Interviewer: The target is the ubiquitin-like domain of Ubiquitin-like protein 4A from Pongo abelii: MQLTVKALQGRECSLQVPEDELVSTLKQLVSEKLNVPVRQQRLLFKGKALADGKRLSDYSIGPNSKLNLVVKPLEK

The starting binder is a 121-residue nanobody: QVQLVESGGALVQPGGSLRLSCAASGFISSSSIMRWYRQAPGKEREWVAYIFSRDNYILYEDSVKGRFTISRDDARNTVYLQMNSLKPEDTAVYYCAKFSIRHGSINPASWGQGTQVTVSS

Predicted structure:
């Protein structure tokens, strides 16, 4: 299925993933496309933060869904 | 085509340890995702451990955290699963899988044949 991930300042990418894939894999694809390290990524769908060990289907993310990326600063 | 061969499965007592190996026939790039899965009789195949070397990223399924450790040896094109404090519910066929990411996509996985782990007193 195709997904869109949007970040600030018009940054976005289009990704192709299986419907039952892990959130962590989606974050790896975002890292490749937008050059944001996985541990700085907070992915949101309909305002809900996605946990790495859950599947995309656990959040009802389907074809052509749009997700938001928040880039976190590294914290102590 | 990369071929994967799992080994190290055995019969062990509860509380025991095993180290599984997944040998690849070719180069495993740092952009590959290596995973261990397991499938118990009558159940669906489930994800166990995940390693992505480029970001040095490791993730475990909740029931194995603190007991299982995934690692890789790039020089030998081999991925390991160290399993400690084994329980009867860990009994399954264990599979290694290689997933590659390219151009915002994940390619179809390469799978091994599986290795049987049995935990029984």

How does it sit?

Designer: Every structure and binding effect here comes from a prediction, not a laboratory measurement. Numbering runs sequentially along each chain rather than by an antibody scheme.

In CDR1, Arg35 forms a salt bridge with target Glu21, while framework Trp47 rests on target Leu22. CDR2 covers target Ser24, Thr25, Gln28, Val38 and Asp52, and CDR3 reaches target Gln16, Pro18, Leu29 and Glu32.

Interviewer: If F52N+D55Q were the only difference from the start, would binding remain the same?

Designer: No, it is predicted to decrease. Binder Phe52 lies against target Gln28, which binder Asp55 only grazes. The variant has no reliable pose. Losing a nonpolar surface may hurt, but the two swaps cannot be separated.

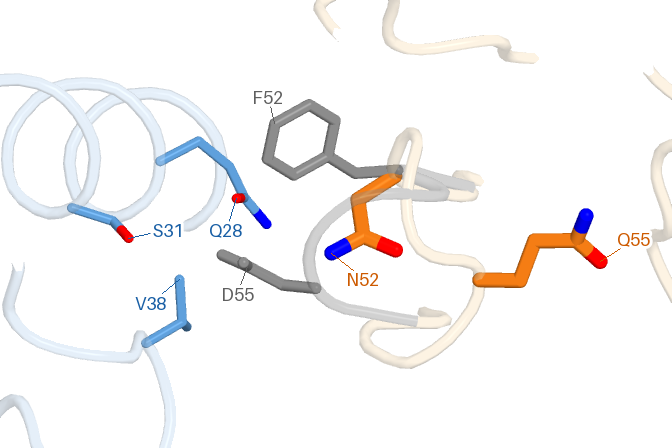
F52N+D55Q laid onto the earlier pose, with old side chains gray, new ones orange, and target Gln28, Ser31 and Val38 blue. Throughout, dashed lines are the polar contacts of just the one model drawn; the text goes by what most predictions agree on, which may be fewer bonds.

Interviewer: Give me a call on R35I+F52V: keep, cut, or indifferent?

Designer: Cut; modelled binding worsens greatly. No dependable placement emerges. Isoleucine cannot reproduce binder Arg35's salt bridge to target Glu21 or its hydrogen bond to Thr25, and valine offers target Gln28 less surface.

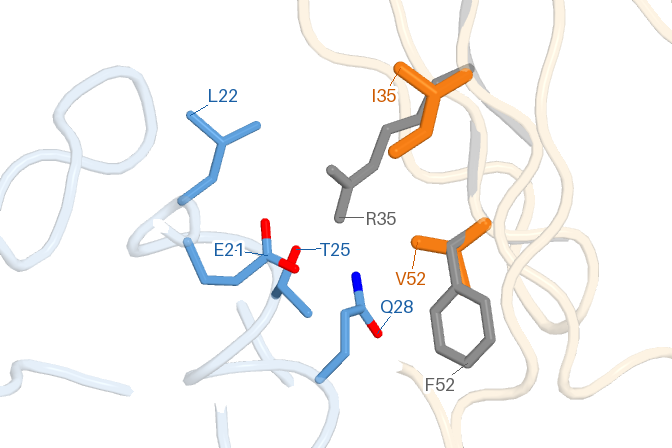
R35I+F52V on the earlier pose, with target Glu21, Thr25 and Gln28.

Interviewer: With Y50F+Y57L, does the binder become less sticky?

Designer: Yes, much less, by prediction. Binder Tyr50 and Tyr57 hydrogen-bond to target Thr25 and Asp52 respectively, and both touch Ser24. Removing their hydroxyls may be the cost, though the new arrangement is uncertain.

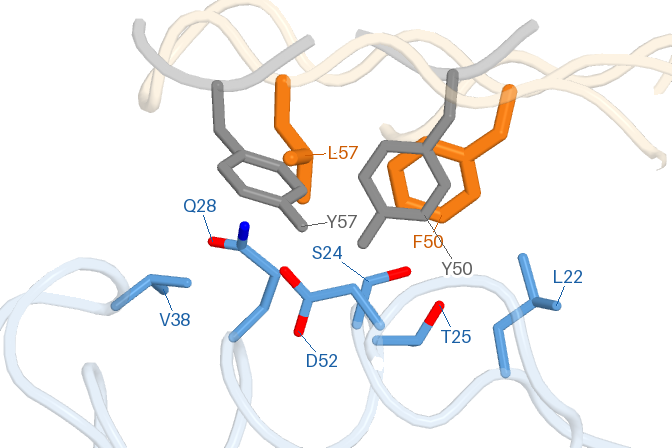
Y50F+Y57L with target Ser24, Thr25 and Asp52.

Interviewer: True or false: D55P+L59R would favor binding.

Designer: False; it is expected to disfavor binding strongly. Binder Leu59 leans on target Asp52. Arginine might seem a good partner for that acid, but no convincing pose results. Its bulk, or proline's constraint on the loop, could be responsible.

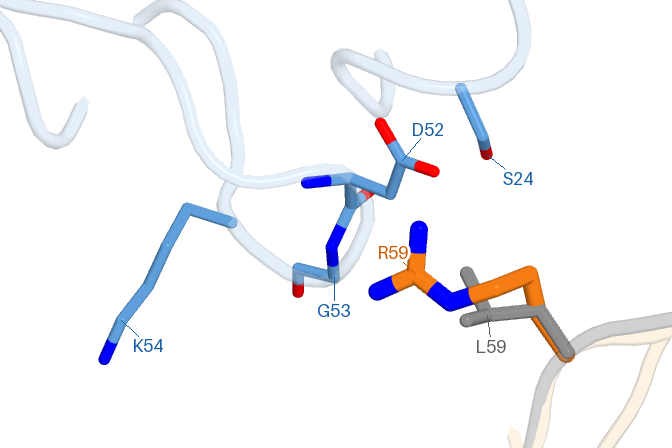
L59R on the earlier pose, with target Ser24, Asp52 and Gly53.

Interviewer: What happens to affinity when F52S+G104M is introduced?

Designer: Predicted affinity falls, so the start remains the incumbent. Binder Gly104 hydrogen-bonds through its backbone to target Gln16 and Glu32. Methionine may crowd that spot, while serine would cover less of target Gln28. The new contacts are unresolved.

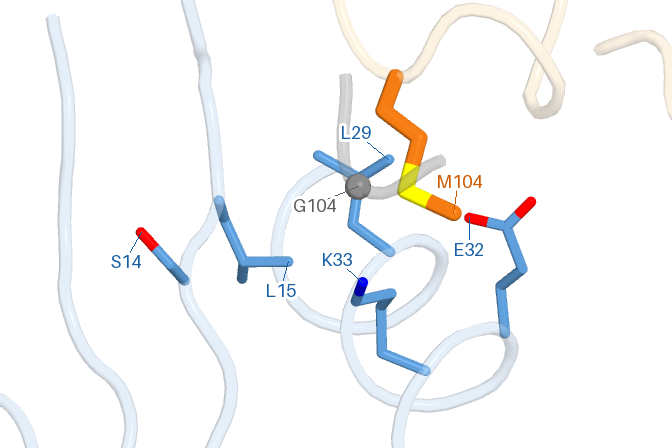
G104M on the earlier pose, with target Leu15, Leu29 and Glu32.

Interviewer: Say whether F52I+D55N raises binding.

Designer: It does in the prediction, and this design becomes the incumbent. Binder Ile52 keeps the packing against target Gln28, and binder Asn55 and Arg54 both gain hydrogen bonds to that glutamine. Binder Ile101 also reaches target Glu32. An amide can both donate and accept hydrogen bonds, which may suit Gln28, but neither swap earns the credit alone.

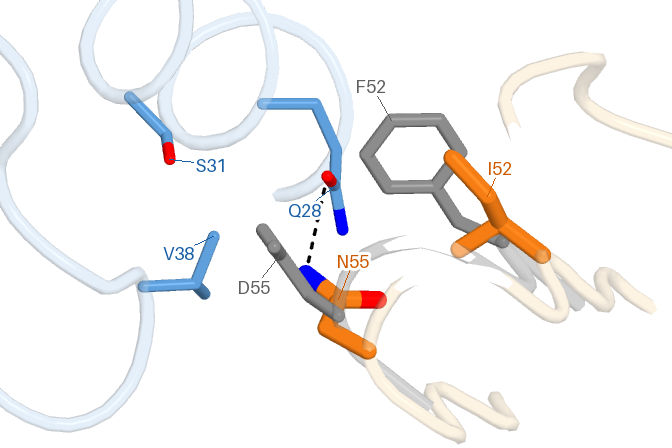
F52I+D55N with target Gln28, Ser31 and Val38.

Interviewer: If L59N+G104Q were the only difference from that incumbent, would binding stay the same?

Designer: No, computed binding drops sharply. The swaps replace the leucine against target Asp52 and the glycine beside target Gln16, leaving no trustworthy pose. Lost packing and crowding are both plausible.

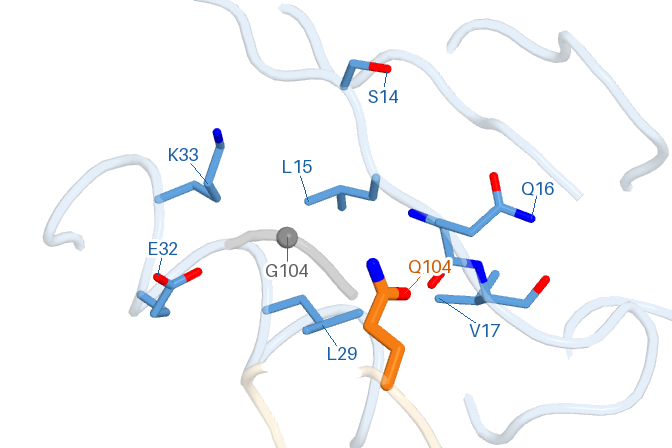
G104Q on the earlier pose, with target Gln16, Leu29 and Glu32.

Interviewer: Your call on I106V+N107S: keep, cut, or indifferent?

Designer: Keep; predicted binding improves, and both swaps carry forward. In the incumbent, binder Ile106 touches target Val17 and Thr25. Valine instead meets target Pro18 and Leu29 and makes a backbone-to-backbone hydrogen bond with Gln16. Binder Tyr50 gains contacts with target Ser24 and the Thr25 backbone, while Ile101 loses target Glu32. The smaller side chain may seat the loop better. Binder position 107 makes no lasting contact either way, but could contribute indirectly.

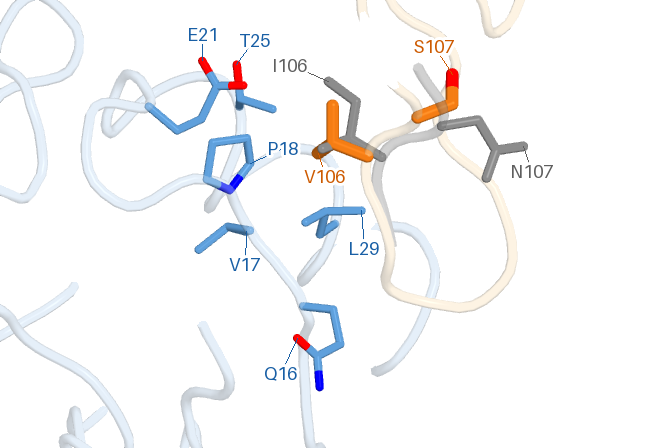
I106V+N107S with target Gln16, Val17, Pro18, Thr25 and Leu29.

Interviewer: Does L59S make the binder less sticky?

Designer: Yes, less sticky in the model. Serine gives up leucine's packing on target Asp52 and merely brushes Ser24, and binder Arg54 loses a hydrogen bond to target Gln28. Serine is probably too short to fill this space.

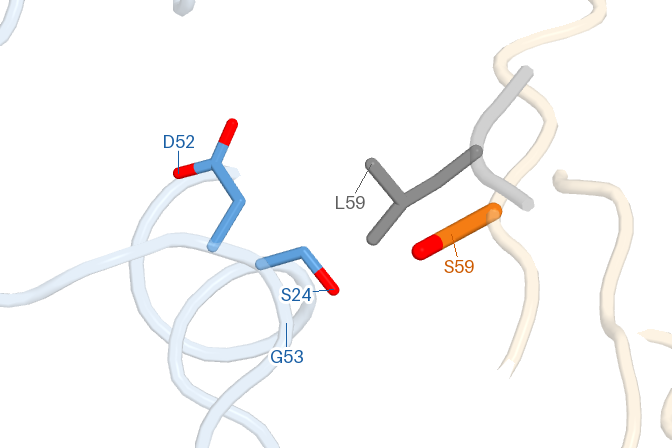
L59S with target Ser24, Asp52 and Gly53.

Interviewer: True or false: relative to the incumbent, Y50Q+I52H would favor binding.

Designer: False; predicted binding is far weaker. Binder Gln50 hydrogen-bonds to target Ser24, but lacks tyrosine's packing on Leu22 and its bonds to Thr25. Binder His52 still touches target Gln28, yet its neighbors Arg54 and Asn55 each lose a hydrogen bond there. Extra packing by binder Val106 apparently cannot compensate.

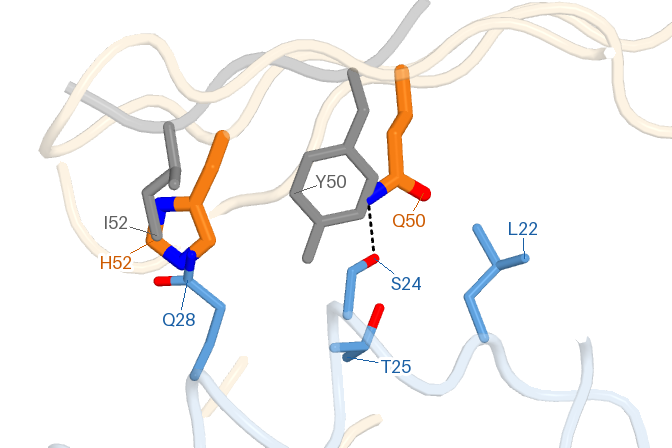
Y50Q+I52H with target Leu22, Ser24, Thr25 and Gln28.

Interviewer: What happens to affinity with I101N?

Designer: Computed affinity falls steeply. Binder Ile101 lies against Gln28 and Leu29 on the target's helix, and the variant cannot be placed with confidence. This lone swap suggests the patch needs a nonpolar partner.

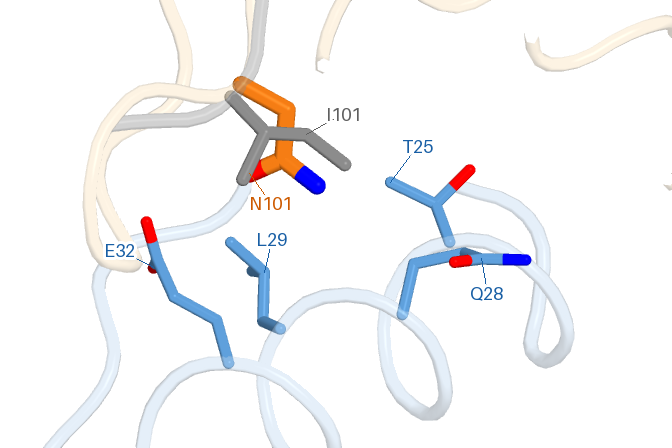
I101N on the earlier pose, with target Gln28, Leu29 and Glu32.

Interviewer: Say whether R54P+Y57R raises binding.

Designer: It doesn't; it lowers predicted binding greatly. Proline lacks the donors that binder Arg54 offers target Gln28, and replacing binder Tyr57 removes the ring against target Ser24 and Val38. With the pose uncertain, either could be to blame.

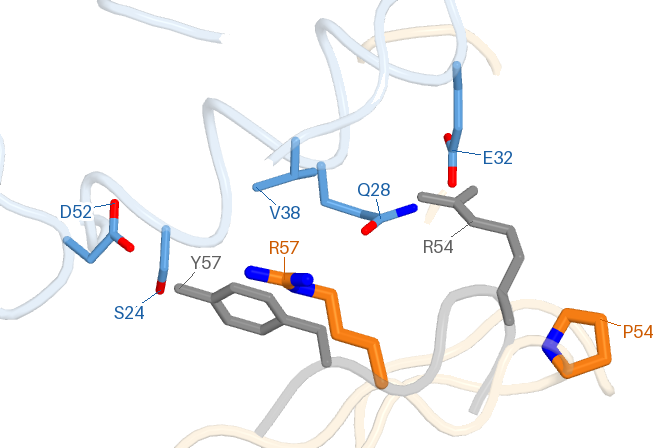
R54P+Y57R with target Ser24, Gln28, Val38 and Asp52.

Interviewer: If V106L were the only change, would binding remain the same?

Designer: No, it is expected to decrease. Leucine rests on target Thr25, giving up valine's contacts with Gln16, Pro18 and Leu29. Binder Ile101 regains target Glu32, but binder Trp47, Arg54 and Leu59 lose contacts, suggesting that the longer side chain shifts the fit.

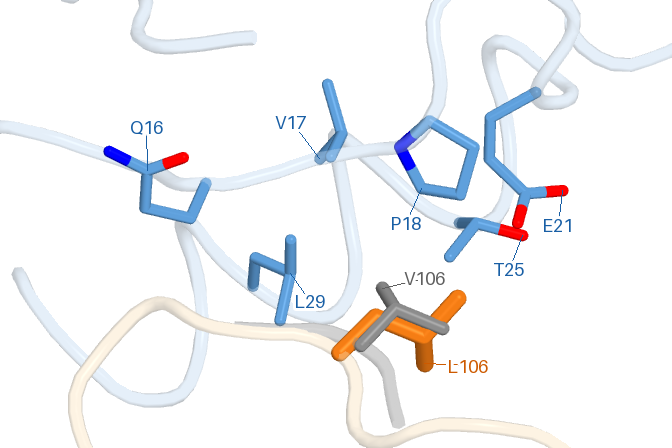
V106L with target Gln16, Pro18, Thr25 and Leu29.

Interviewer: Keep, cut, or indifferent on F99R?

Designer: Keep; modelled binding improves greatly, making this the incumbent. Binder Phe99 hardly reaches target Glu21, whereas arginine forms a salt bridge with it alongside binder Arg35. That charge pairing seems to outweigh the hydrogen bonds lost from Arg35 to target Thr25 and from binder Val106 to target Gln16.

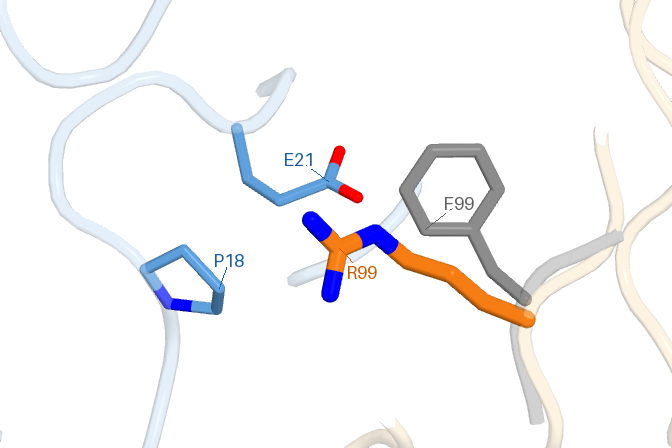
F99R with target Pro18 and Glu21.

Interviewer: With R99G, does the binder become less sticky?

Designer: Yes, far less, according to the prediction. The salt bridge to target Glu21 disappears, and glycine makes no stable contact. Binder Ile33 also loses its packing on target Thr25, and Arg54 its bonds to target Gln28, so the bridge may steady the wider interface.

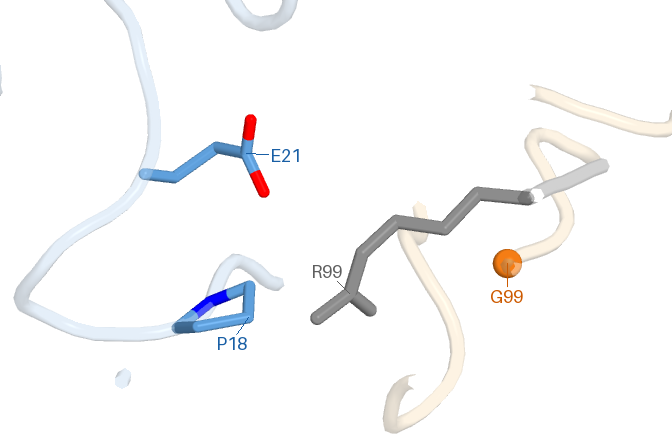
R99G with target Pro18 and Glu21.

Interviewer: True or false: I101H would favor binding.

Designer: False; computed binding is much worse. Binder Ile101 now sits against target Gln28, Leu29 and Glu32. Histidine yields no credible pose, perhaps because a flat, polar ring fits poorly where a branched hydrocarbon sits well.

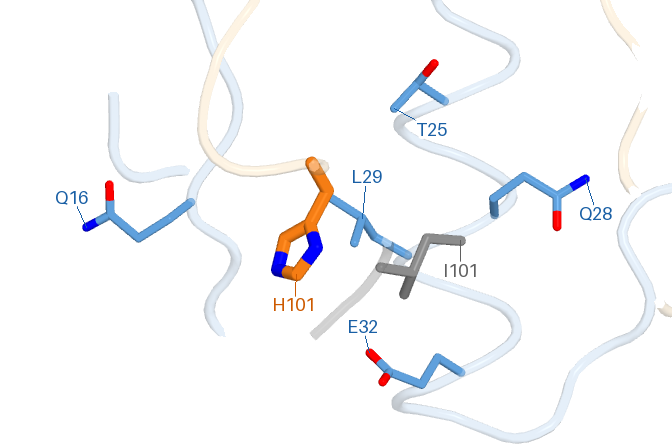
I101H on the earlier pose, with target Gln28, Leu29 and Glu32.

Interviewer: What happens to affinity with I101L+G104D?

Designer: Predicted affinity falls a long way, and the placement is unclear. Leucine stays nonpolar but changes the shape facing the target's helix. Aspartate adds bulk and negative charge near target Glu32, which may repel it. Neither effect is isolated.

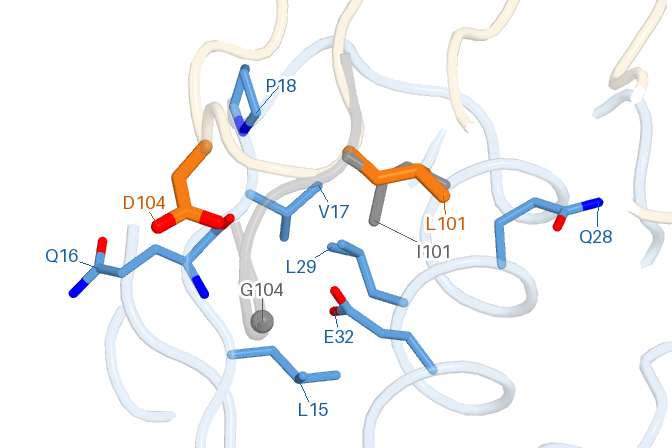
I101L+G104D on the earlier pose, with target Gln16, Gln28, Leu29 and Glu32.

Interviewer: Which design ranks highest overall?

Designer: The one carrying F52I+D55N+F99R+I106V+N107S. It is predicted to bind far better than the start, with a confidently modelled interface.

Its sequence is: QVQLVESGGALVQPGGSLRLSCAASGFISSSSIMRWYRQAPGKEREWVAYIISRNNYILYEDSVKGRFTISRDDARNTVYLQMNSLKPEDTAVYYCAKRSIRHGSVSPASWGQGTQVTVSS

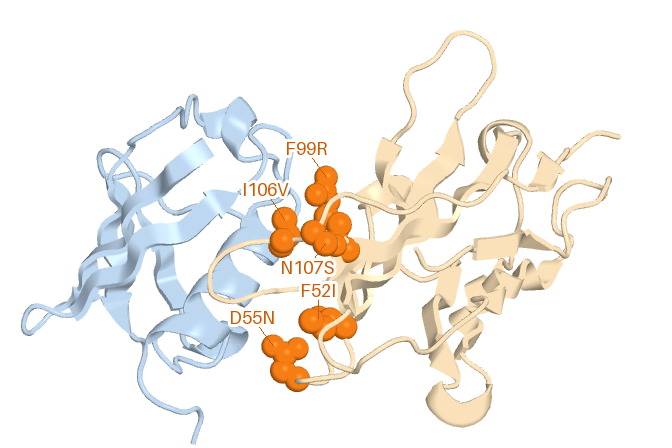
The whole final complex, with the target pale blue, the binder pale orange and side chains that differ from the start as orange spheres.

Interviewer: What does this target want from a binder?

Designer: The predictions favor positive charge at target Glu21, supplied by binder Arg99 beside Arg35. They also favor closely fitted nonpolar side chains on the binder: Ile101 against the target's helix, a compact Val106 against target Pro18 and Leu29, and Leu59 against target Asp52. Single swaps support the choices at 59, 99, 101 and 106.

Paired swaps give less certain support to the rest. Target Gln28 appears to suit packing from binder Ile52 and hydrogen bonds from Arg54 and Asn55. Binder Tyr50 and Tyr57 combine ring packing with hydrogen bonding, and Gly104 brings its backbone close to target Gln16 and Glu32.

On the binder, the predictions argue against removing the arginine at 99, putting polar residues at 101, lengthening 106 or shrinking 59. More tentatively, they discourage replacing those tyrosines, adding a side chain at 104 or putting proline at 54 or 55.